Biochemist: The target is a DUF4251 domain-containing protein from Odoribacteraceae: MKNIFLLFLCLASLMFTARAQENRKAKDSGFEKSIALAESNRFLIEVNRAFPLGGKSVDLFSNRGRITVTDSIAKGFLPFFGRAYSSLPGEDGGISFDGKMEKRELKVKEKKKGKHLLYRFSVKGENDTYELFLDITANGSCSLSVRSNRKSQISYEGTISPLPSGTPEH

The starting design is a 64-residue minibinder: EKLDYKKYFKNSAAIRFFKFFIDFFGDDFLNDDEIKKYFKKYKSGKIDDEELFNFFYKFIEKNR

Modelled complex:
Amino acid sequence: MKNIFLLFLCLASLMFTARAQENRKAKDSGFEKSIALAESNRFLIEVNRAFPLGGKSVDLFSNRGRITVTDSIAKGFLPFFGRAYSSLPGEDGGISFDGKMEKRELKVKEKKKGKHLLYRFSVKGENDTYELFLDITANGSCSLSVRSNRKSQISYEGTISPLPSGTPEH
Amino acid sequence: EKLDYKKYFKNSAAIRFFKFFIDFFGDDFLNDDEIKKYFKKYKSGKIDDEELFNFFYKFIEKNR
Repeated sequence: MKNIFLLFLCLASLMFTARAQENRKAKDSGFEKSIALAESNRFLIEVNRAFPLGGKSVDLFSNRGRITVTDSIAKGFLPFFGRAYSSLPGEDGGISFDGKMEKRELKVKEKKKGKHLLYRFSVKGENDTYELFLDITANGSCSLSVRSNRKSQISYEGTISPLPSGTPEH
Repeated sequence: EKLDYKKYFKNSAAIRFFKFFIDFFGDDFLNDDEIKKYFKKYKSGKIDDEELFNFFYKFIEKNR
């Protein structure tokens, strides 16, 4: 009788330990998926809210920004809100680029709520050079900060995901 | 005499941006006297948010 009761207690402890280990593996797997996606240099960033320096945040429901990274090329458009320090005739108000990524850097940083993947690069647009800073978490959430010469600094929030089907490979 | 940068910023967007900045570069630069001077200029209105952050980037680039 006592030995059977101890056996049940041991089995219950093993079940609790196994459940804790599964949760840790799930978190690590989510982060490993995010790092693999970023390291592949084939991913989509979509942003749903902008945070202009010195202003109120802006919801992007009807005007989402997108960045596609395909190998060495970053192509994107981001709605811009803030000050433009100089504008050229015919220039729109957004952040637009389609070119080779330079100064690409990827590192992992441990933060209070878990690991973050920090991904940065620069890319030339038509009349500016943009420096992009991505902060990516295990659940695929992404924060994006953009520095430029002609526009005030701005950040965004959104997500990282795989490139859509039919994205060119060249 | 550690600088409490949150007291210097006038809005949550600037604080959010600065937190993002220190996540990438660390916060050791906050001990620098020139950085502290720029925070004081910012608080007094002599420079704006953009000028402050542009100086931070230049400082980090120079000292990398």

Where do they meet?

Structural biologist: The binder's helices 1 and 4 lie across the target's strands and adjoining loops. The site mixes hydrophobic residues, including Phe51, Leu118 and Phe133, with charged ones, including Lys111, Arg120 and Asp135. All structures and binding effects here are computed, not measured.

Biochemist: What does I22L do in helix 1?

Structural biologist: It ranks about the same as the starting design. Isoleucine and leucine both only graze the target's Lys109, so their different branching probably matters little.

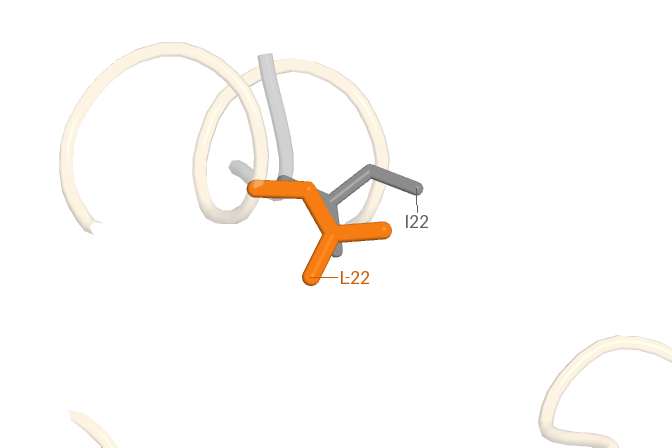
I22L, with no target residue close enough to draw; in close-ups the old side chain is gray, the new one orange and target residues blue. Each close-up shows one of several predicted models, with close polar atoms joined by dashes; a bond that most other predictions lack is treated as absent in the text.

Biochemist: And R64M, at the binder's C-terminus?

Structural biologist: Predicted binding is essentially unchanged. Arginine forms a salt bridge with the target's Glu105 but sits near its positive Arg120. Methionine makes no lasting contact, so losing both attraction and repulsion may even out.

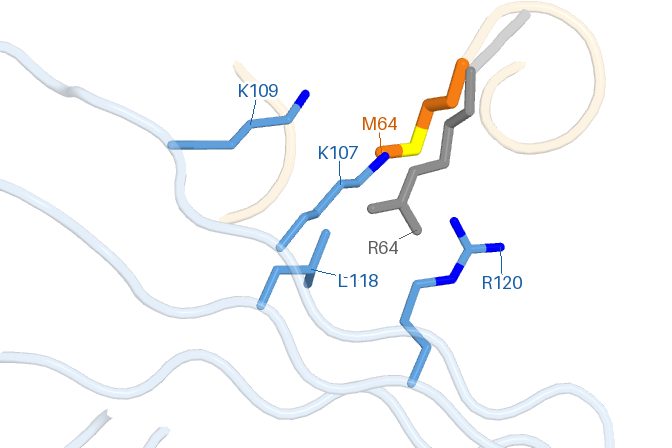
R64M, with the old binder overlaid on the new pose, beside target Lys107, Lys109, Leu118 and Arg120.

Biochemist: What about N11D, in a binder loop?

Structural biologist: The ranking holds level. Asparagine brushes the target's Gly54, whereas aspartate rests against it and hydrogen-bonds to its backbone. Other contacts come and go, perhaps offsetting that bond.

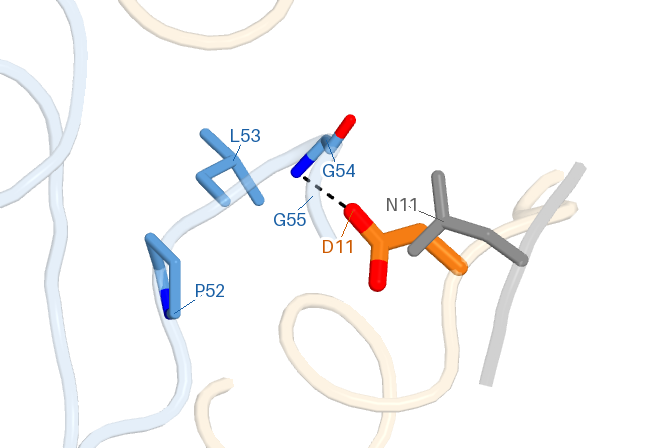
N11D beside target Pro52, Leu53, Gly54 and Gly55.

Biochemist: How does D23A fare in helix 1?

Structural biologist: It is predicted to bind better and becomes the running best. Aspartate forms a salt bridge with the target's Lys111 but lies near its negative Asp135. Alanine sheds both interactions and keeps the backbone hydrogen bond to target Lys109. Relieving the repulsion may outweigh losing the bridge. The binder's Arg16 and Phe17 also gain contacts.

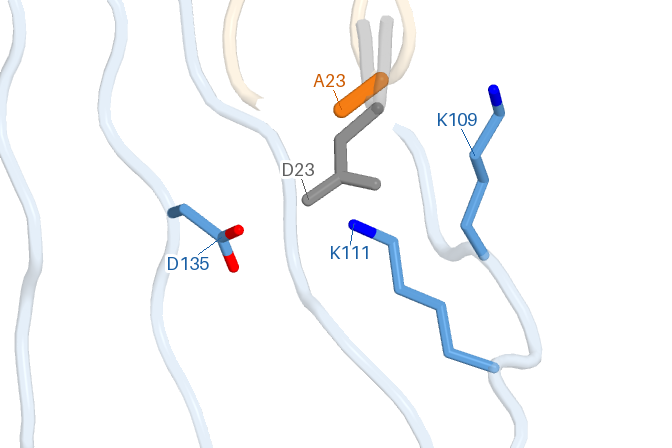
D23A beside target Lys109, Lys111 and Asp135.

Biochemist: With Ala23 in place, what does D49S do in helix 4?

Structural biologist: It ranks lower. Both side chains touch the target's Leu53, so local contacts don't explain the drop. Farther away, the binder's Arg16 loses a hydrogen bond to the backbone of target Tyr156.

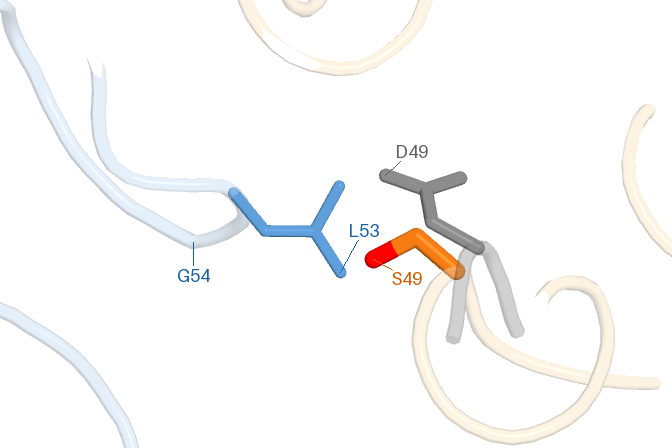
D49S beside target Leu53 and Gly54.

Biochemist: And the charge reversal E61K, in the same helix?

Structural biologist: It is predicted to bind about as well as the running best. Glutamate pairs with the target's Arg147 while sitting near its Glu131, and lysine does the opposite. Either charge gets one attraction and one repulsion.

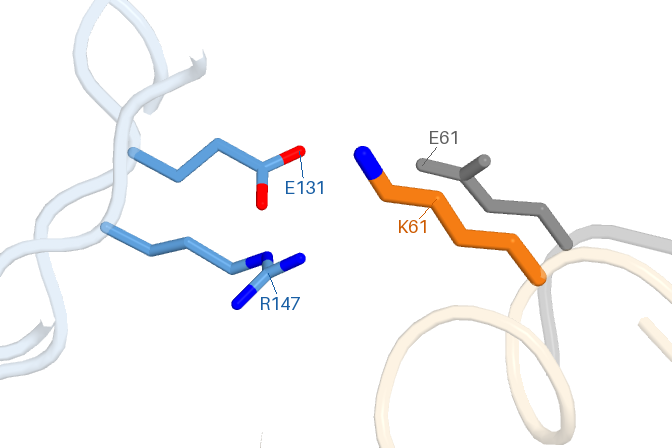
E61K beside target Glu131 and Arg147.

Biochemist: What comes of F17M, in helix 1?

Structural biologist: This is expected to be a stronger binder, and Met17 joins Ala23 in the running best. Methionine keeps phenylalanine's contacts with the target's Leu53, Gln153 and Ile154, dropping the one with Ser155. Its flexible chain may settle more comfortably, though the contacts alone don't show why.

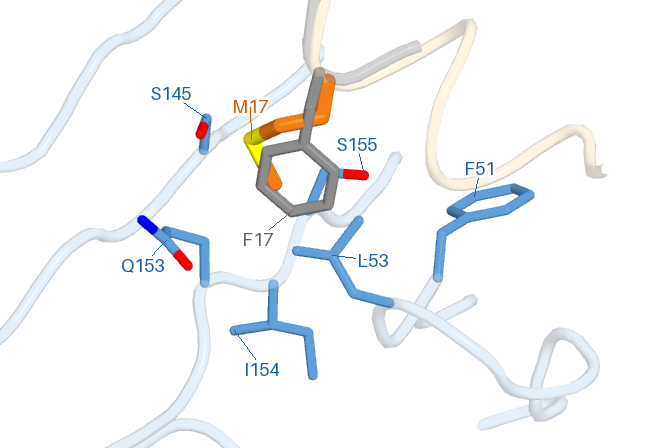
F17M beside target Phe51, Leu53, Ser145, Gln153, Ile154 and Ser155.

Biochemist: And next door, R16P?

Structural biologist: It ranks far lower. Arginine lies against the target's Phe51 and Ser155 and forms a salt bridge with Glu157. With proline, the binder cannot be placed reliably, so its contacts are unknown. Proline lacks both the charge and a backbone NH for helical hydrogen bonding, and either might matter in this design.

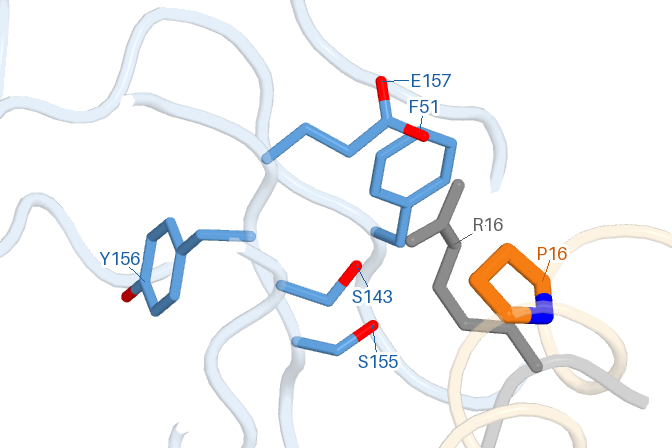
R16P beside target Phe51, Ser143, Ser155, Tyr156 and Glu157.

Biochemist: How about F24L, farther along helix 1?

Structural biologist: Predicted binding is much worse. Phenylalanine spans the target's Leu118, Arg120 and Phe133, while leucine reaches only Phe133. The binder's Phe25 and Glu61 lose contacts too. This patch seems to need a broad ring as well as hydrophobicity.

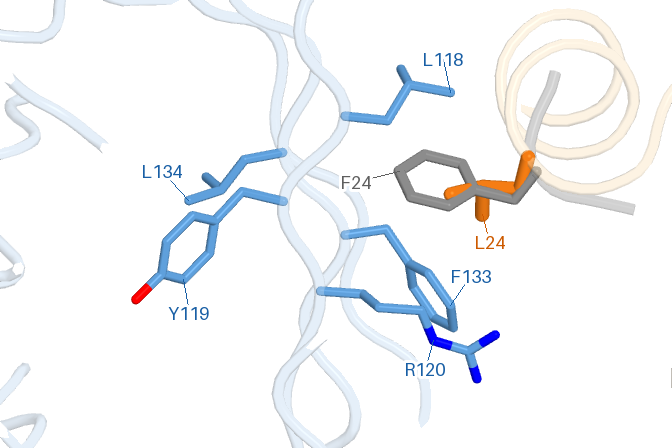
F24L beside target Leu118, Tyr119, Arg120, Phe133 and Leu134.

Biochemist: What does A13R do in that helix?

Structural biologist: It is expected to be a much weaker binder. Alanine touches the target's Phe51. Arginine does too, and also reaches Gly55 and Lys56, hydrogen-bonding to the Gly55 backbone. Crowding, or positive charge near that lysine, may cost more than the added contacts return.

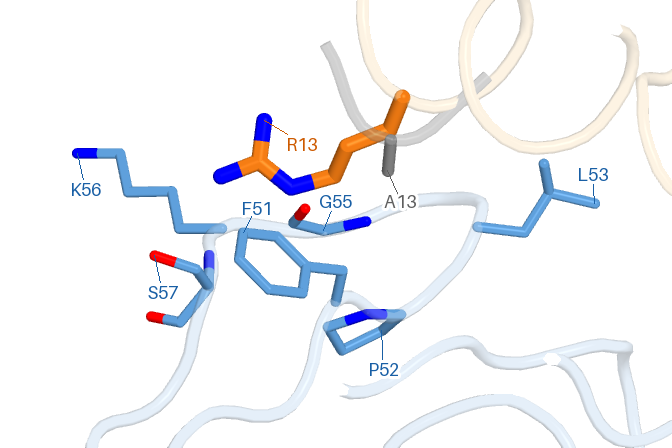
A13R beside target Phe51, Pro52, Leu53, Gly55, Lys56 and Ser57.

Biochemist: And Y57W, in helix 4?

Structural biologist: There is no real change in rank. Both rings lie against the target's Phe133 and Arg147. Tryptophan adds a hydrogen bond to target Gln153, but the binder's Asn54 loses its own to that residue, possibly an even trade.

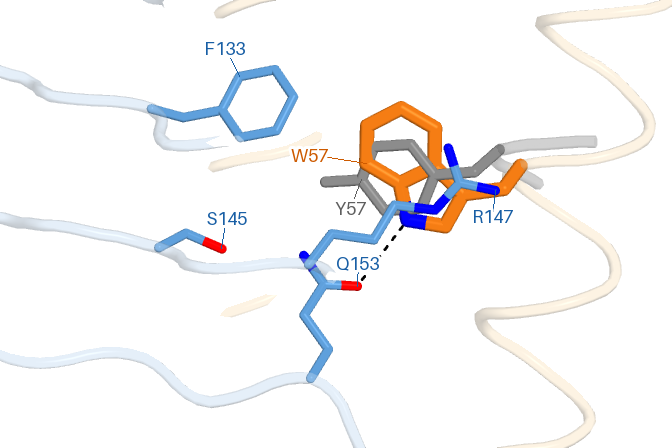
Y57W beside target Phe133, Ser145, Arg147 and Gln153.

Biochemist: What about N54Q itself?

Structural biologist: It ranks alongside the running best. Asparagine hydrogen-bonds to the target's Tyr85 and Gln153, and the longer glutamine only to Tyr85. The second bond appears dispensable.

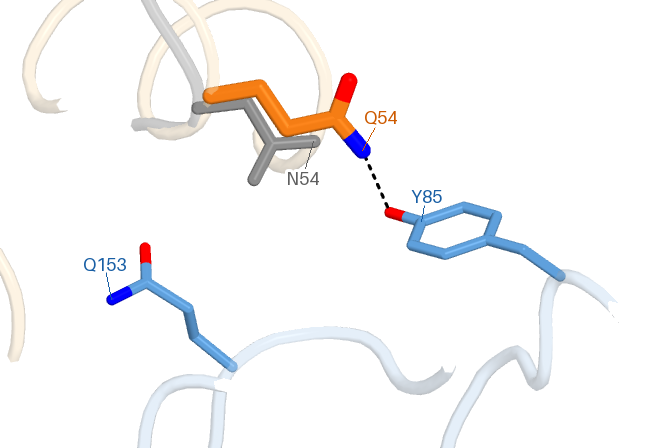
N54Q beside target Tyr85 and Gln153.

Biochemist: Does K58R, also in helix 4, matter?

Structural biologist: Predicted binding stays much the same. The charge is conserved, and neither side chain engages the target consistently.

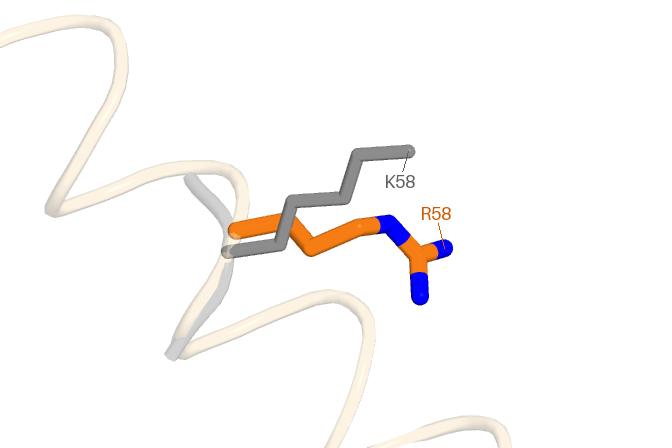
K58R, with no target residue close enough to draw.

Biochemist: Back in helix 1, how does F24M do?

Structural biologist: It is predicted to bind worse, though the drop is smaller than with leucine. Methionine likewise keeps the target's Phe133 while losing Leu118 and Arg120. A flexible chain apparently cannot cover what the ring does.

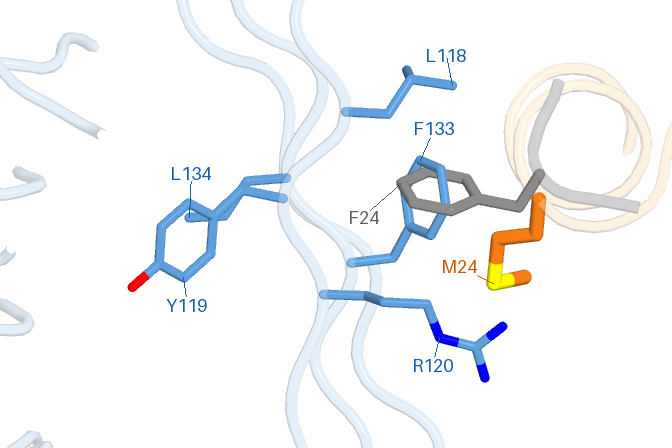
F24M beside target Leu118, Tyr119, Arg120, Phe133 and Leu134.

Biochemist: And A23D, restoring the original residue?

Structural biologist: That ranks lower. Aspartate keeps alanine's backbone bond and adds salt bridges to the target's Lys109 and Lys111, but again sits near Asp135. Both comparisons favor alanine, suggesting that the bridges don't repay the cost of confining a charge beside another acid.

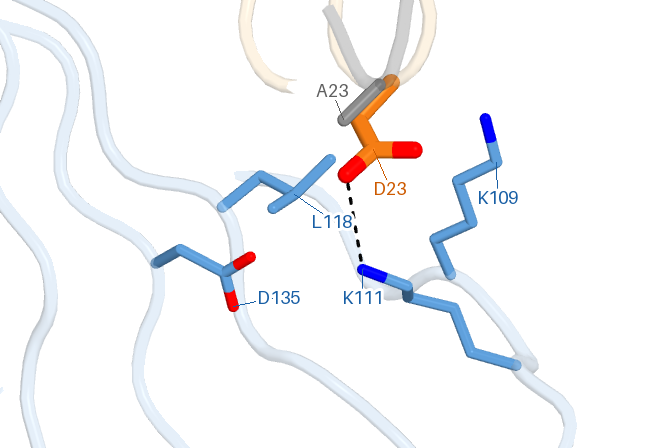
A23D beside target Lys109, Lys111, Leu118 and Asp135.

Biochemist: What happens with M17Y?

Structural biologist: It is expected to bind about equally well. Tyrosine keeps the target's Gln153 and Ile154 and exchanges Leu53 for Ser145. A ring evidently fits, so methionine's advantage over phenylalanine is unlikely to be just size or flexibility.

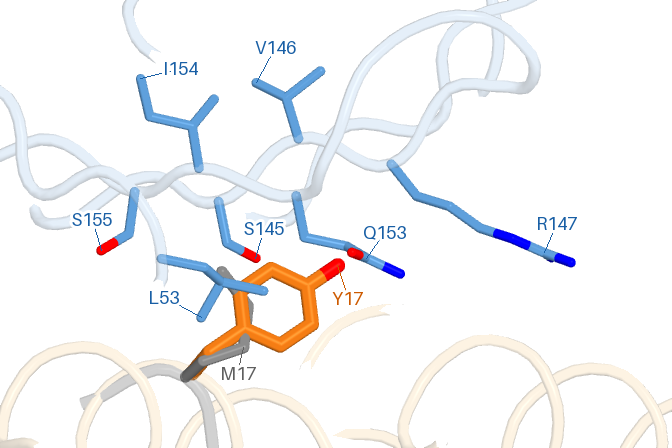
M17Y beside target Leu53, Ser145, Val146, Arg147, Gln153, Ile154 and Ser155.

Biochemist: And F20I, one helical turn along?

Structural biologist: It ranks far higher and becomes the running best. Isoleucine keeps the target's Ser143, Leu144 and Ser145 but gives up phenylalanine's contacts with Phe133 and Asp135. The smaller side chain may let the helix seat better: the binder's Phe24 gains a backbone hydrogen bond to target Lys109 and a contact with Tyr119. Elsewhere, binder Asp49 gains a hydrogen bond, while Phe25 and Glu61 each lose a contact.

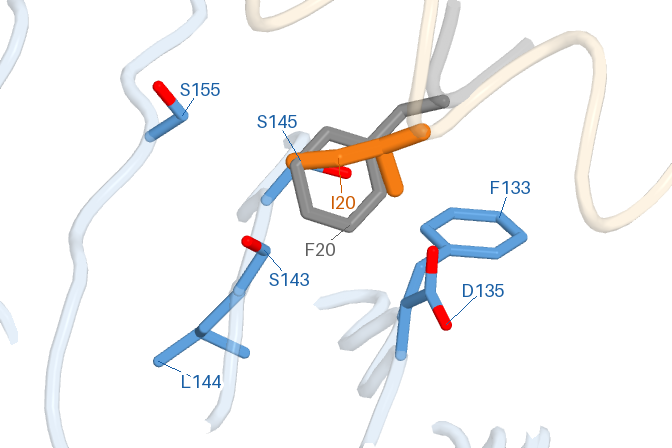
F20I beside target Phe133, Asp135, Ser143, Leu144, Ser145 and Ser155.

Biochemist: With Ile20 present, what does R16P do?

Structural biologist: This time predicted binding hardly changes, and Arg16 stays in the running best. Proline keeps the contact with the target's Phe51 and loses the salt bridge to Glu157. Only position 20 differs from the earlier trial, so Ile20 may secure the interface enough to tolerate the replacement.

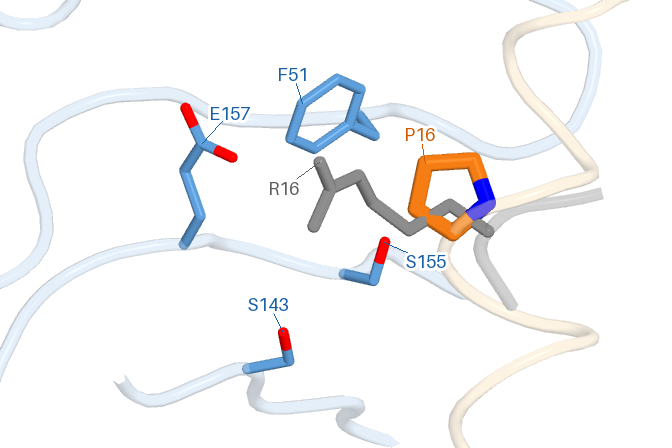
R16P beside target Phe51, Ser143, Ser155 and Glu157.

Biochemist: Which design is best overall?

Structural biologist: The one carrying D23A, F17M and F20I, which ranks far higher than the start and has a confidently predicted interface: EKLDYKKYFKNSAAIRMFKIFIAFFGDDFLNDDEIKKYFKKYKSGKIDDEELFNFFYKFIEKNR

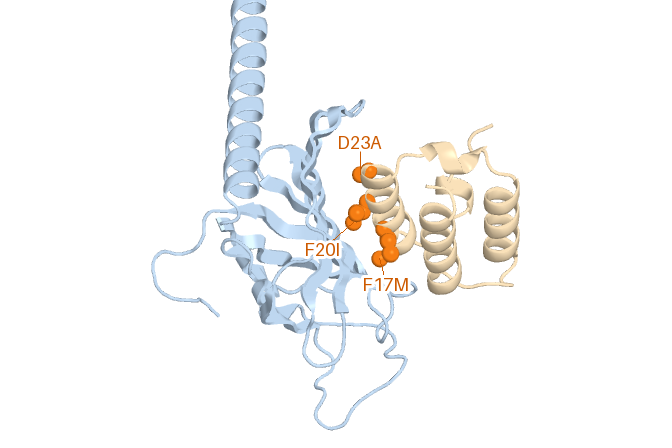
The final complex, with the target pale blue, the binder pale orange and side chains that differ from the start as orange spheres.

Biochemist: So what does this target want from a binder?

Structural biologist: The predictions favor a largely hydrophobic helix 1 with each side chain sized to its spot. Binder position 24 needs phenylalanine's broad ring over the target's Leu118, Arg120 and Phe133. Position 20 prefers compact isoleucine against the target strand from Ser143 to Ser145, and position 17 takes methionine or tyrosine beside target Gln153 and Ile154. Small, neutral alanine suits positions 13 and 23.

In helix 4, they favor keeping Asp49 beside the target's Leu53, and accept tyrosine or tryptophan at 57 against its Phe133 and Arg147. Binder positions 11, 22, 54, 58, 61 and 64 tolerate the replacements tried.

They argue against leucine or methionine at 24, arginine at 13, aspartate at 23 and serine at 49. Proline at 16 is tolerated with Ile20 but very costly with Phe20, so arginine is the safer choice.